# Mutating an antibody Fv against a DUF433 protein

The target is a bacterial DUF433 domain-containing protein: MVSEATYPHVTINSKGRPCIDGTRHRVIDIAADHVAHGYSAAQIVEHYPDLTPAQVHAALAYYYDHQDAMDADLMASYSASEHLRGQHTLHPKLAAARQTD

The starting Fv, with heavy (HC) and light (LC) chains each numbered sequentially: VH: EVQLQESGPSLVKPSQTLSLTCSVTGDSITSRAWSWIRKFPGNKLEYMGYINYDGKTYYHPSLKSRISITRDTSKNQYYLQLNSVTTEDTATYYCASLSGFVWGAGTTVTVSS VL: DIVLTQSPATLSVTPGDSVSLSCRASQSIGKFLHWYQQKSHESPRLLIKYATTLVSGIPSRFSGSGSGTDFTLSINSVETEDFGMYFCQQAMMLPPTFGGGTKLEIK

Modelled complex:
């Protein structure tokens, strides 16, 4: 069984994490905006001026096709962020990036 | 369709190691994150841990000193080991995909002398 | 750990009634809340993911609402096959945690 999916605009970085090719945006960052905060793909594009609608939709398609693994990564990411917050104040750049309603 | 089936002993003595197997069919074990969850008498559910697609694991902090989750990709199986069991570990044990879209039938394990 | 408090513990209804089950989180979990059904002698079945998304194959009489800390599972016109336990689960922070459950039983 081969599950090697080819997704335009999505690549696996050197740390094994799916990201939008040519950027540092992780698939789980896009997914969190959509599933956790309820933003549409169009609203997500507005928040990331360096991304195209094609890139955002590809990231979401990748997320849904790999949802179990991506949800594990999301939980680990949120838990790590809360741990860092408990140890010291978040860097202003990271705090600004997390300002989504 | 993806199917999961637990197997292992139904009775384990206190201080022994509980060992369970989850056999996965209909999907590759390396394509998802896979969990162990248990249900105590009285309907309390506890998430024990998971093994992710890359083999990395997560364990509930209360179990971390006694739990191990591993896999064998050639058999398409993943495993639970829980060391030093007590009667408080008596429960129905489930394997499940992390998202919860598929669960095994569950296996009841009693810890008793 | 994030504590999920489900209420009521037991709900006794007649088939055809519409019901709402509550799940309250001890801190905000956004929409990272899933609902499961577990009938006697069966494994849990996922009904609603991410607070509001109905899982494929689940009857449309089930719906979910809420975000943050207050969540509701609604069953419009309960059928006899709906009796059993209902659990919420948060999937935002490790460890994932479950609510204590609501038993839906025939009156």
């Amino acid at each position: 069984m081969v599950s090697e999916a080819t997704y335009p605009h999505v690549t696996i970085n050197s740390k094994g994490r799916p990201c939008i090719d040519g950027t540092r945006h992780r698939v789980i960052d896009i997914a969190a905006d959509h599933v956790a905060h309820g933003y549409s793909a169009a609203q997500i594009v507005e928040h990331y001026p360096d991304l195209t609608p094609a890139q955002v939709h590809a990231a979401l398609a990748y997320y849904y096709d790999h949802q179990d693994a991506m949800d594990a990564d999301l939980m680990a990411s949120y838990s790590a962020s809360e741990h860092l917050r408990g140890q010291h104040t978040l860097h202003p750049k990271l705090a600004a990036a997390r300002q989504t309603d | 369709e993806v199917q999961l089936q637990e197997s292992g002993p139904s009775l384990v003595k206190p201080s022994q190691t509980l060992s369970l197997t989850c056999s996965v069919t209909g999907d590759s074990i390396t394509s998802r994150a896979w969990s162990w969850i248990r249900k105590f008498p009285g309907n309390k559910l506890e998430y024990m841990g998971y093994i992710n697609y890359d083999g990395k694991t997560y364990y509930h902090p209360s179990l971390k000193s006694r739990i191990s989750i591993t896999r064998d990709t050639s058999k398409n199986q993943y495993y639970l080991q829980l060391n030093s069991v007590t009667t408080e570990d008596t429960a129905t044990y489930y394997c499940a995909s992390l998202s919860g879209f598929v669960w095994g039938a569950g296996t009841t394990v009693t810890v008793s002398s | 750990d994030i504590v999920l408090t489900q209420s009521p513990a037991t709900l006794s209804v007649t088939p055809g009634d519409s019901v709402s089950l509550s799940c309250r989180a001890s801190q905000s979990i956004g929409k990272f809340l899933h609902w499961y059904q577990q009938k006697s002698h069966e494994s849990p079945r996922l009904l609603i993911k991410y607070a509001t998304t109905l899982v494929s194959g689940i009857p449309s009489r089930f719906s979910g609402s809420g975000s943050g800390t207050d969540f509701t599972l609604s069953i419009n016109s309960v059928e006899t096959e709906d009796f059993g336990m209902y659990f919420c689960q948060q999937a935002m922070m490790l460890p994932p945690t479950f609510g204590g459950g609501t038993k839906l039983e025939i009156k």

All structures and outcomes here are computed predictions, and none has been checked by experiment.

## Candidate 1

Q: HC R32 lies against target D68, LC A91 grazes target M75, and LC M93 contacts target Y78 and S79. What does HC R32N + LC A91Y + LC M93L do to the starting design?

A: Predicted binding is weaker, and no reliable complex emerges. Losing a positive charge beside D68 or crowding M75 with tyrosine could be responsible.

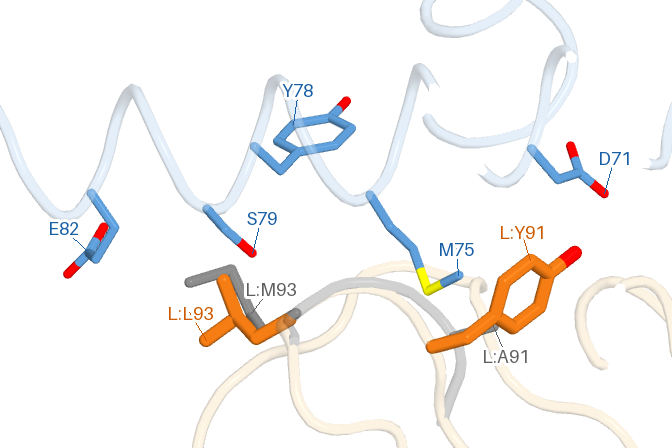
LC M93L and A91Y, overlaid on the earlier pose near target M75, Y78 and S79, with old side chains gray, new ones orange and target residues blue. In every panel, a dashed line is a polar contact in that particular model; the discussion ignores those that don't recur across predictions.

## Candidate 2

Q: HC F101 brushes target D68, while LC Y50 contacts target V35 and Q67 and hydrogen-bonds to Y63 and D71. How does HC F101S + LC Y50M fare?

A: It is strongly disfavored by the calculation, with no dependable pose. Two aromatic rings go at once, so neither loss can be singled out.

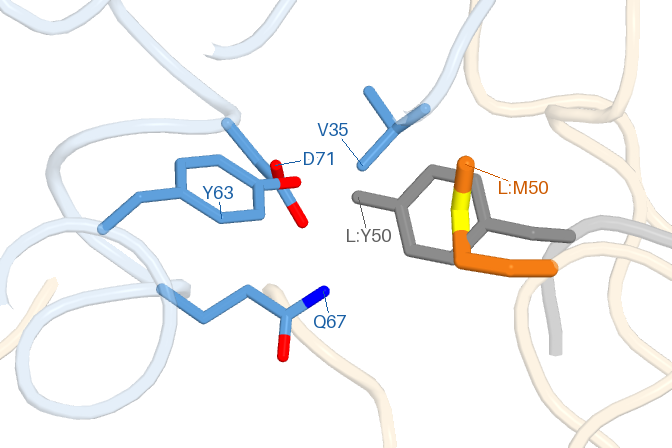
LC Y50M beside target V35, Y63, Q67 and D71.

## Candidate 3

Q: HC N52 hydrogen-bonds to target D73, and HC S99 to target D68. What follows from HC N52F + S99Y?

A: This is a far poorer predicted binder, and its placement is uncertain. Bulky rings probably fit badly where small polar groups met carboxylates.

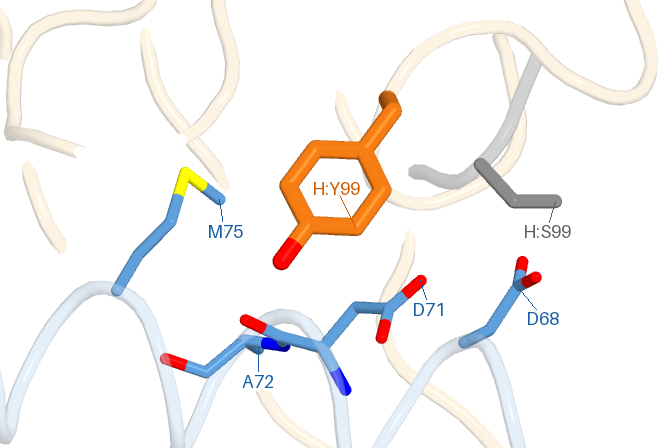
HC S99Y, overlaid on the earlier pose near target D68, D71 and M75.

## Candidate 4

Q: HC R32 meets target D68, HC Y53 meets target A69, and LC F32 meets target A36, L74 and Y78. What about HC R32K + HC Y53V + LC F32I?

A: The set is predicted to be harmless, but the starting design remains the current lead. Of those contacts, only L74 is lost. Keeping the positive charge and nonpolar surfaces may be enough.

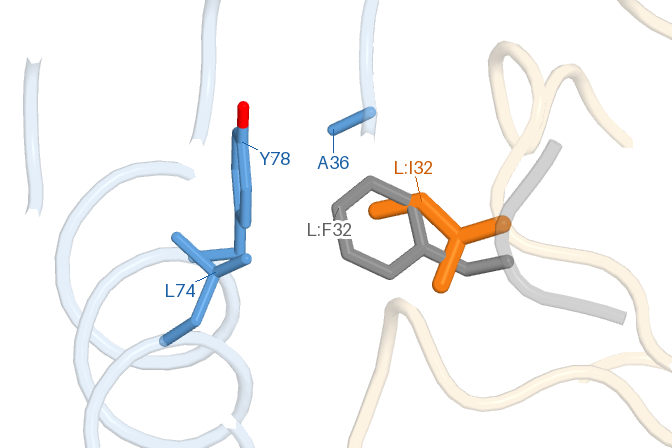
LC F32I with target A36, L74 and Y78.

## Candidate 5

Q: HC Y50 rests on target A72, and HC S97 and F101 both skim target D68. How does HC Y50D + S97G + F101I compare?

A: It is computed to be very unfavorable and yields no trustworthy pose. One suspect is the new aspartate, which brings negative charge to an already acidic helix.

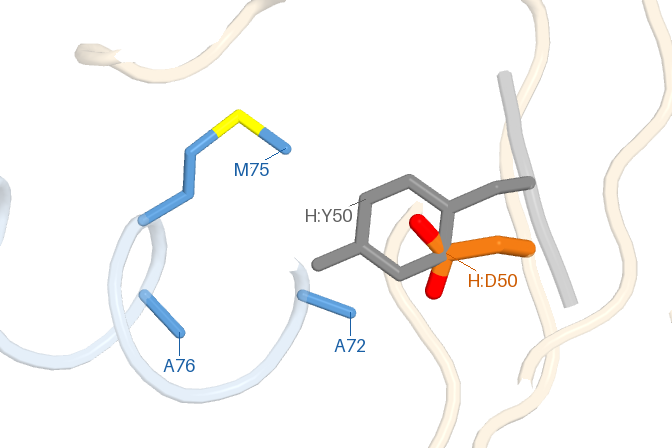
HC Y50D near target A72, M75 and A76.

## Candidate 6

Q: With HC Y50 against target A72 and HC S99 bonded to target D68, what does HC Y50L + S99Y bring?

A: Predicted binding is weaker. HC L50 only grazes target M75, while HC Y99 lies against D71 and M75. HC Y53 gains a hydrogen bond to target D73, but HC L98 loses its backbone bond to D68 and LC Y50 its bond to target Y63. The larger ring may displace the HC CDR3 loop.

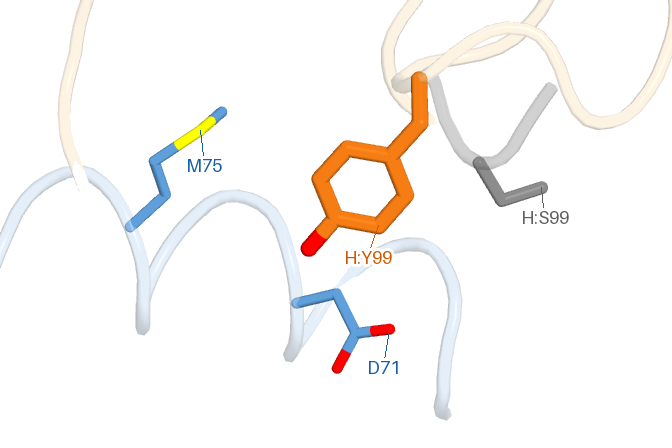
HC S99Y near target D71 and M75, with the old binder overlaid on the new pose.

## Candidate 7

Q: HC Y53 touches target A69. LC L94 contacts target M75 and S79, bonding to S79 through its backbone. What is the effect of HC Y53F + LC L94I?

A: Predicted binding is much weaker, without a credible pose. The contacts don't explain such a drop from conservative mutations, though isoleucine's branching next to the backbone might disturb the S79 bond.

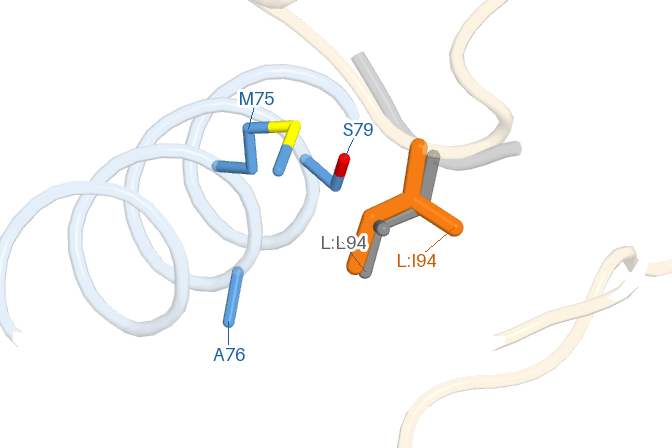
LC L94I beside target M75, A76 and S79.

## Candidate 8

Q: LC K31 makes glancing contact with target V35 and A36. Does LC K31Q matter?

A: The mutation is computed to be neutral and is not kept. Glutamine brushes the same residues plus target G38, suggesting that the charge contributes little here.

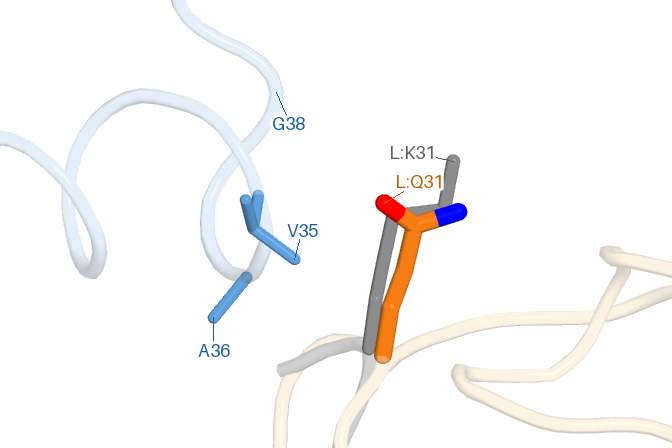
LC K31Q near target V35, A36 and G38.

## Candidate 9

Q: LC K31 skims target V35 and A36, while LC Y50 contacts target V35 and Q67 and bonds to Y63 and D71. What happens with LC K31M + Y50S?

A: Predicted binding is stronger, and this becomes the current lead. LC S50 only grazes V35, but LC M31 settles against A36 with a backbone-to-backbone hydrogen bond. HC Y53 bonds to target D73, HC S97 bonds to target D68, and HC S99 trades D68 for the Q67 backbone. Removing the ring may let the Fv reseat, although neither mutation is tested alone.

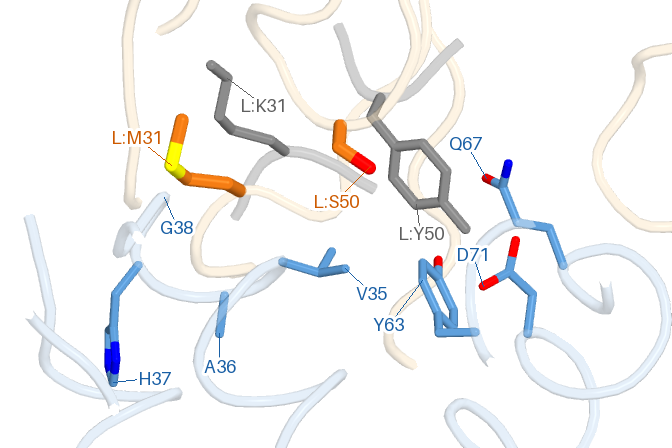
LC K31M and Y50S with target V35, A36, Y63, Q67 and D71.

## Candidate 10

Q: HC S97 bonds to target D68, LC M31 holds target A36, and LC M93 touches target Y78, S79 and E82. Where does HC S97T + LC M31K + LC M93L land?

A: It is a better predicted binder, and all three mutations carry forward. HC T97 touches D68 only lightly, while HC S99 regains its bond there. LC L93 keeps Y78 and E82. The restored LC K31 retains the A36 backbone bond, which evidently doesn't need methionine. The source of the gain is unclear.

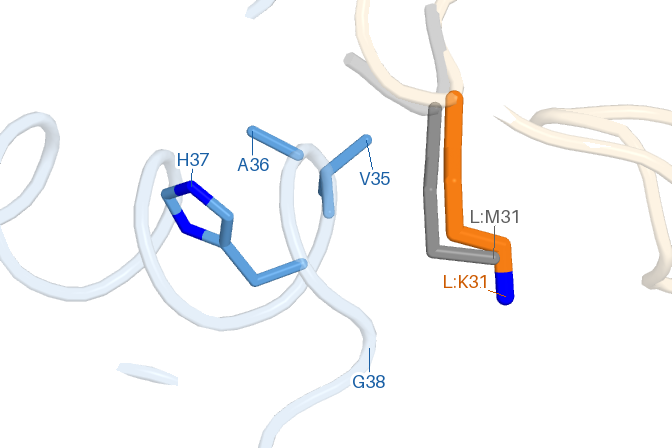
LC M31K beside target V35, A36, H37 and G38.

## Candidate 11

Q: HC A33 sits at the edge of target D68, A69 and A72, HC Y53 touches A69, and HC T97 grazes D68. How does HC A33L + Y53F + T97I perform?

A: It is predicted to be very harmful, leaving no reliable pose. Leucine may crowd the helix, and two hydroxyls disappear near aspartates. HC Y53F also appears in candidate 7, but valine's tolerance in candidate 4 argues against that hydroxyl being essential.

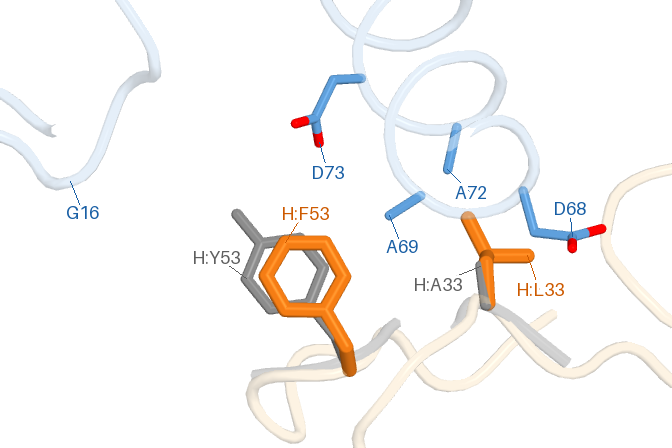
HC Y53F and A33L, overlaid on the earlier pose near target D68, A69, A72 and D73.

## Candidate 12

Q: LC G30, in CDR1, just reaches target A36. What does LC G30L do?

A: The calculation favors it, making it the current lead. Leucine nestles against target A36, H37 and Y78, probably burying surface that glycine left uncovered.

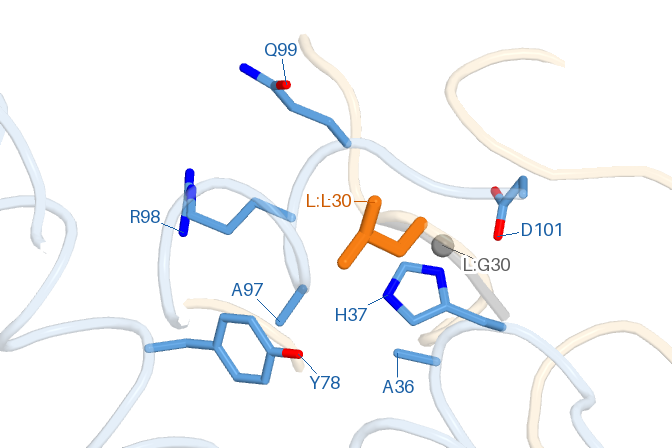
LC G30L with target A36, H37 and Y78.

## Candidate 13

Q: HC N52, in CDR2, hydrogen-bonds to target D73. What comes of HC N52M?

A: It is computed to be unfavorable and is dropped. Methionine contacts target A72 but cannot donate a side-chain hydrogen bond, so the D73 link likely matters more than added nonpolar contact.

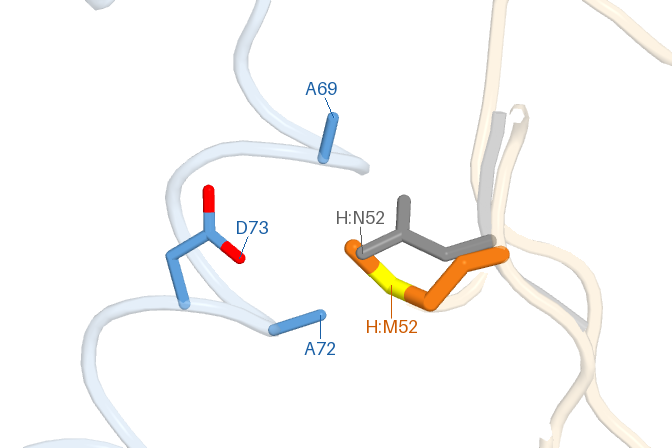
HC N52M beside target A69, A72 and D73.

## Candidate 14

Q: LC K31 contacts target A36 and H37, with a backbone bond to A36, and LC S50 brushes target V35. What about LC K31Q + S50Y?

A: Predicted binding is about the same, so the current lead stays. LC Q31 keeps the A36 bond and adds one to the V35 backbone, while LC Y50 recovers its bonds to target Y63 and D71. Burying polar groups costs hydration, which may offset these bonds.

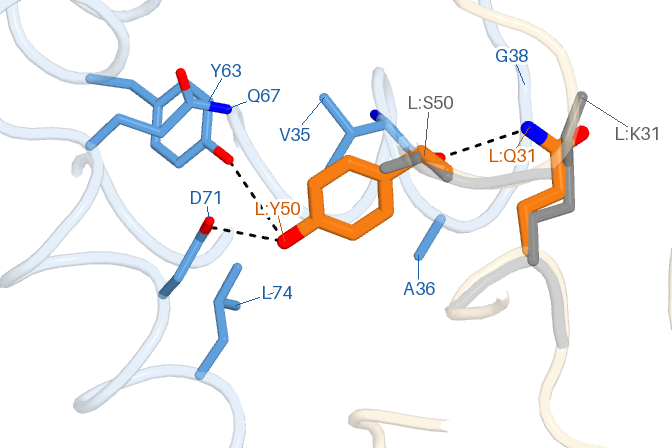
LC K31Q and S50Y with target V35, A36, Y63 and D71.

## Candidate 15

Q: HC F101, in CDR3, now leans on target Q67. How does HC F101D fare?

A: It is disfavored by the calculation. The aspartate lands near target D68, HC L98 loses its backbone bond to D68, and HC S99 loses bonds to target Q67 and D71. Charge repulsion and the missing ring probably unsettle the loop.

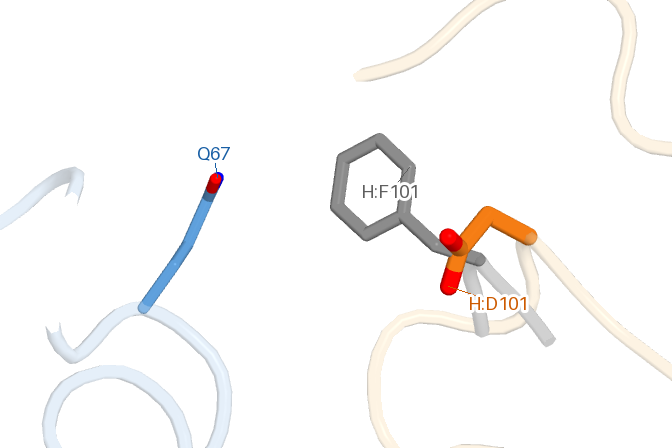
HC F101D beside target Q67.

## Candidate 16

Q: HC S31 has no lasting target contact, HC S99 bonds to target Q67, D68 and D71, and LC K31 holds target A36 and H37. What does HC S31N + HC S99L + LC K31Q yield?

A: A far poorer predicted binder. HC N31 stays clear of the target, LC Q31 exchanges the A36 bond for one to the target G38 backbone, and HC L99 contacts only target M75. D68 also loses its salt bridge with HC R32 and its bond to HC L98. Since LC K31Q was tolerated earlier, HC S99L is the likeliest cause.

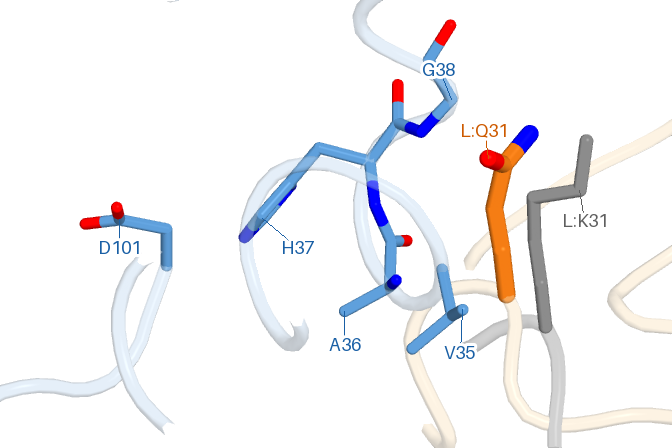
LC K31Q near target V35, A36, H37 and G38.

## What this target wants

The best design is candidate 12, which carries HC S97T + LC G30L + LC Y50S + LC M93L and is a far better predicted binder than the start: VH: EVQLQESGPSLVKPSQTLSLTCSVTGDSITSRAWSWIRKFPGNKLEYMGYINYDGKTYYHPSLKSRISITRDTSKNQYYLQLNSVTTEDTATYYCATLSGFVWGAGTTVTVSS VL: DIVLTQSPATLSVTPGDSVSLSCRASQSILKFLHWYQQKSHESPRLLIKSATTLVSGIPSRFSGSGSGTDFTLSINSVETEDFGMYFCQQAMLLPPTFGGGTKLEIK

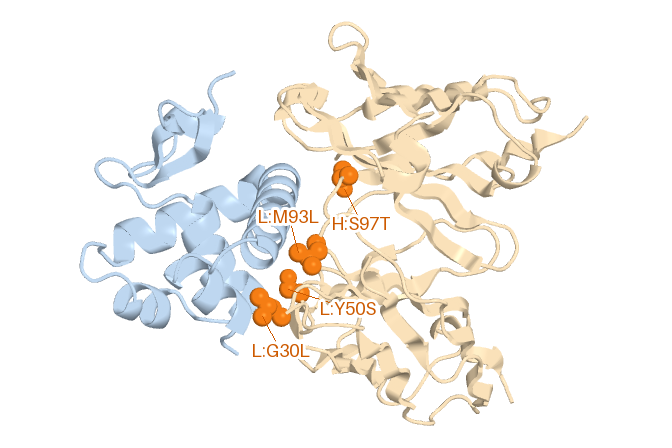
The whole final complex, with the target pale blue, the binder pale orange and side chains that differ from the start as orange spheres.

The predictions favor hydrogen-bond donors and positive charges facing the target's acidic helix. In the final model, target D68 pairs with HC R32, the HC L98 backbone and the small hydroxyl-bearing HC T97 and S99. Target D71 meets HC S99 and LC K49, and target D73 meets HC N52.

Nearby, they favor nonpolar cover: HC Y50 on target A72, HC L98 with LC L94 and P96 on target M75, and LC L30, F32, M92 and L93 around target Y78. Leucine at LC 30 is the only gain traced to a single mutation. Backbone bonds tie LC K31 to target A36 and LC L94 to target S79, while LC 31 and 50 accept more than one kind of side chain.

The predictions argue against negative charge near target D68, nonpolar replacements for HC N52 and, though tested only in combinations, bulky residues at HC 99.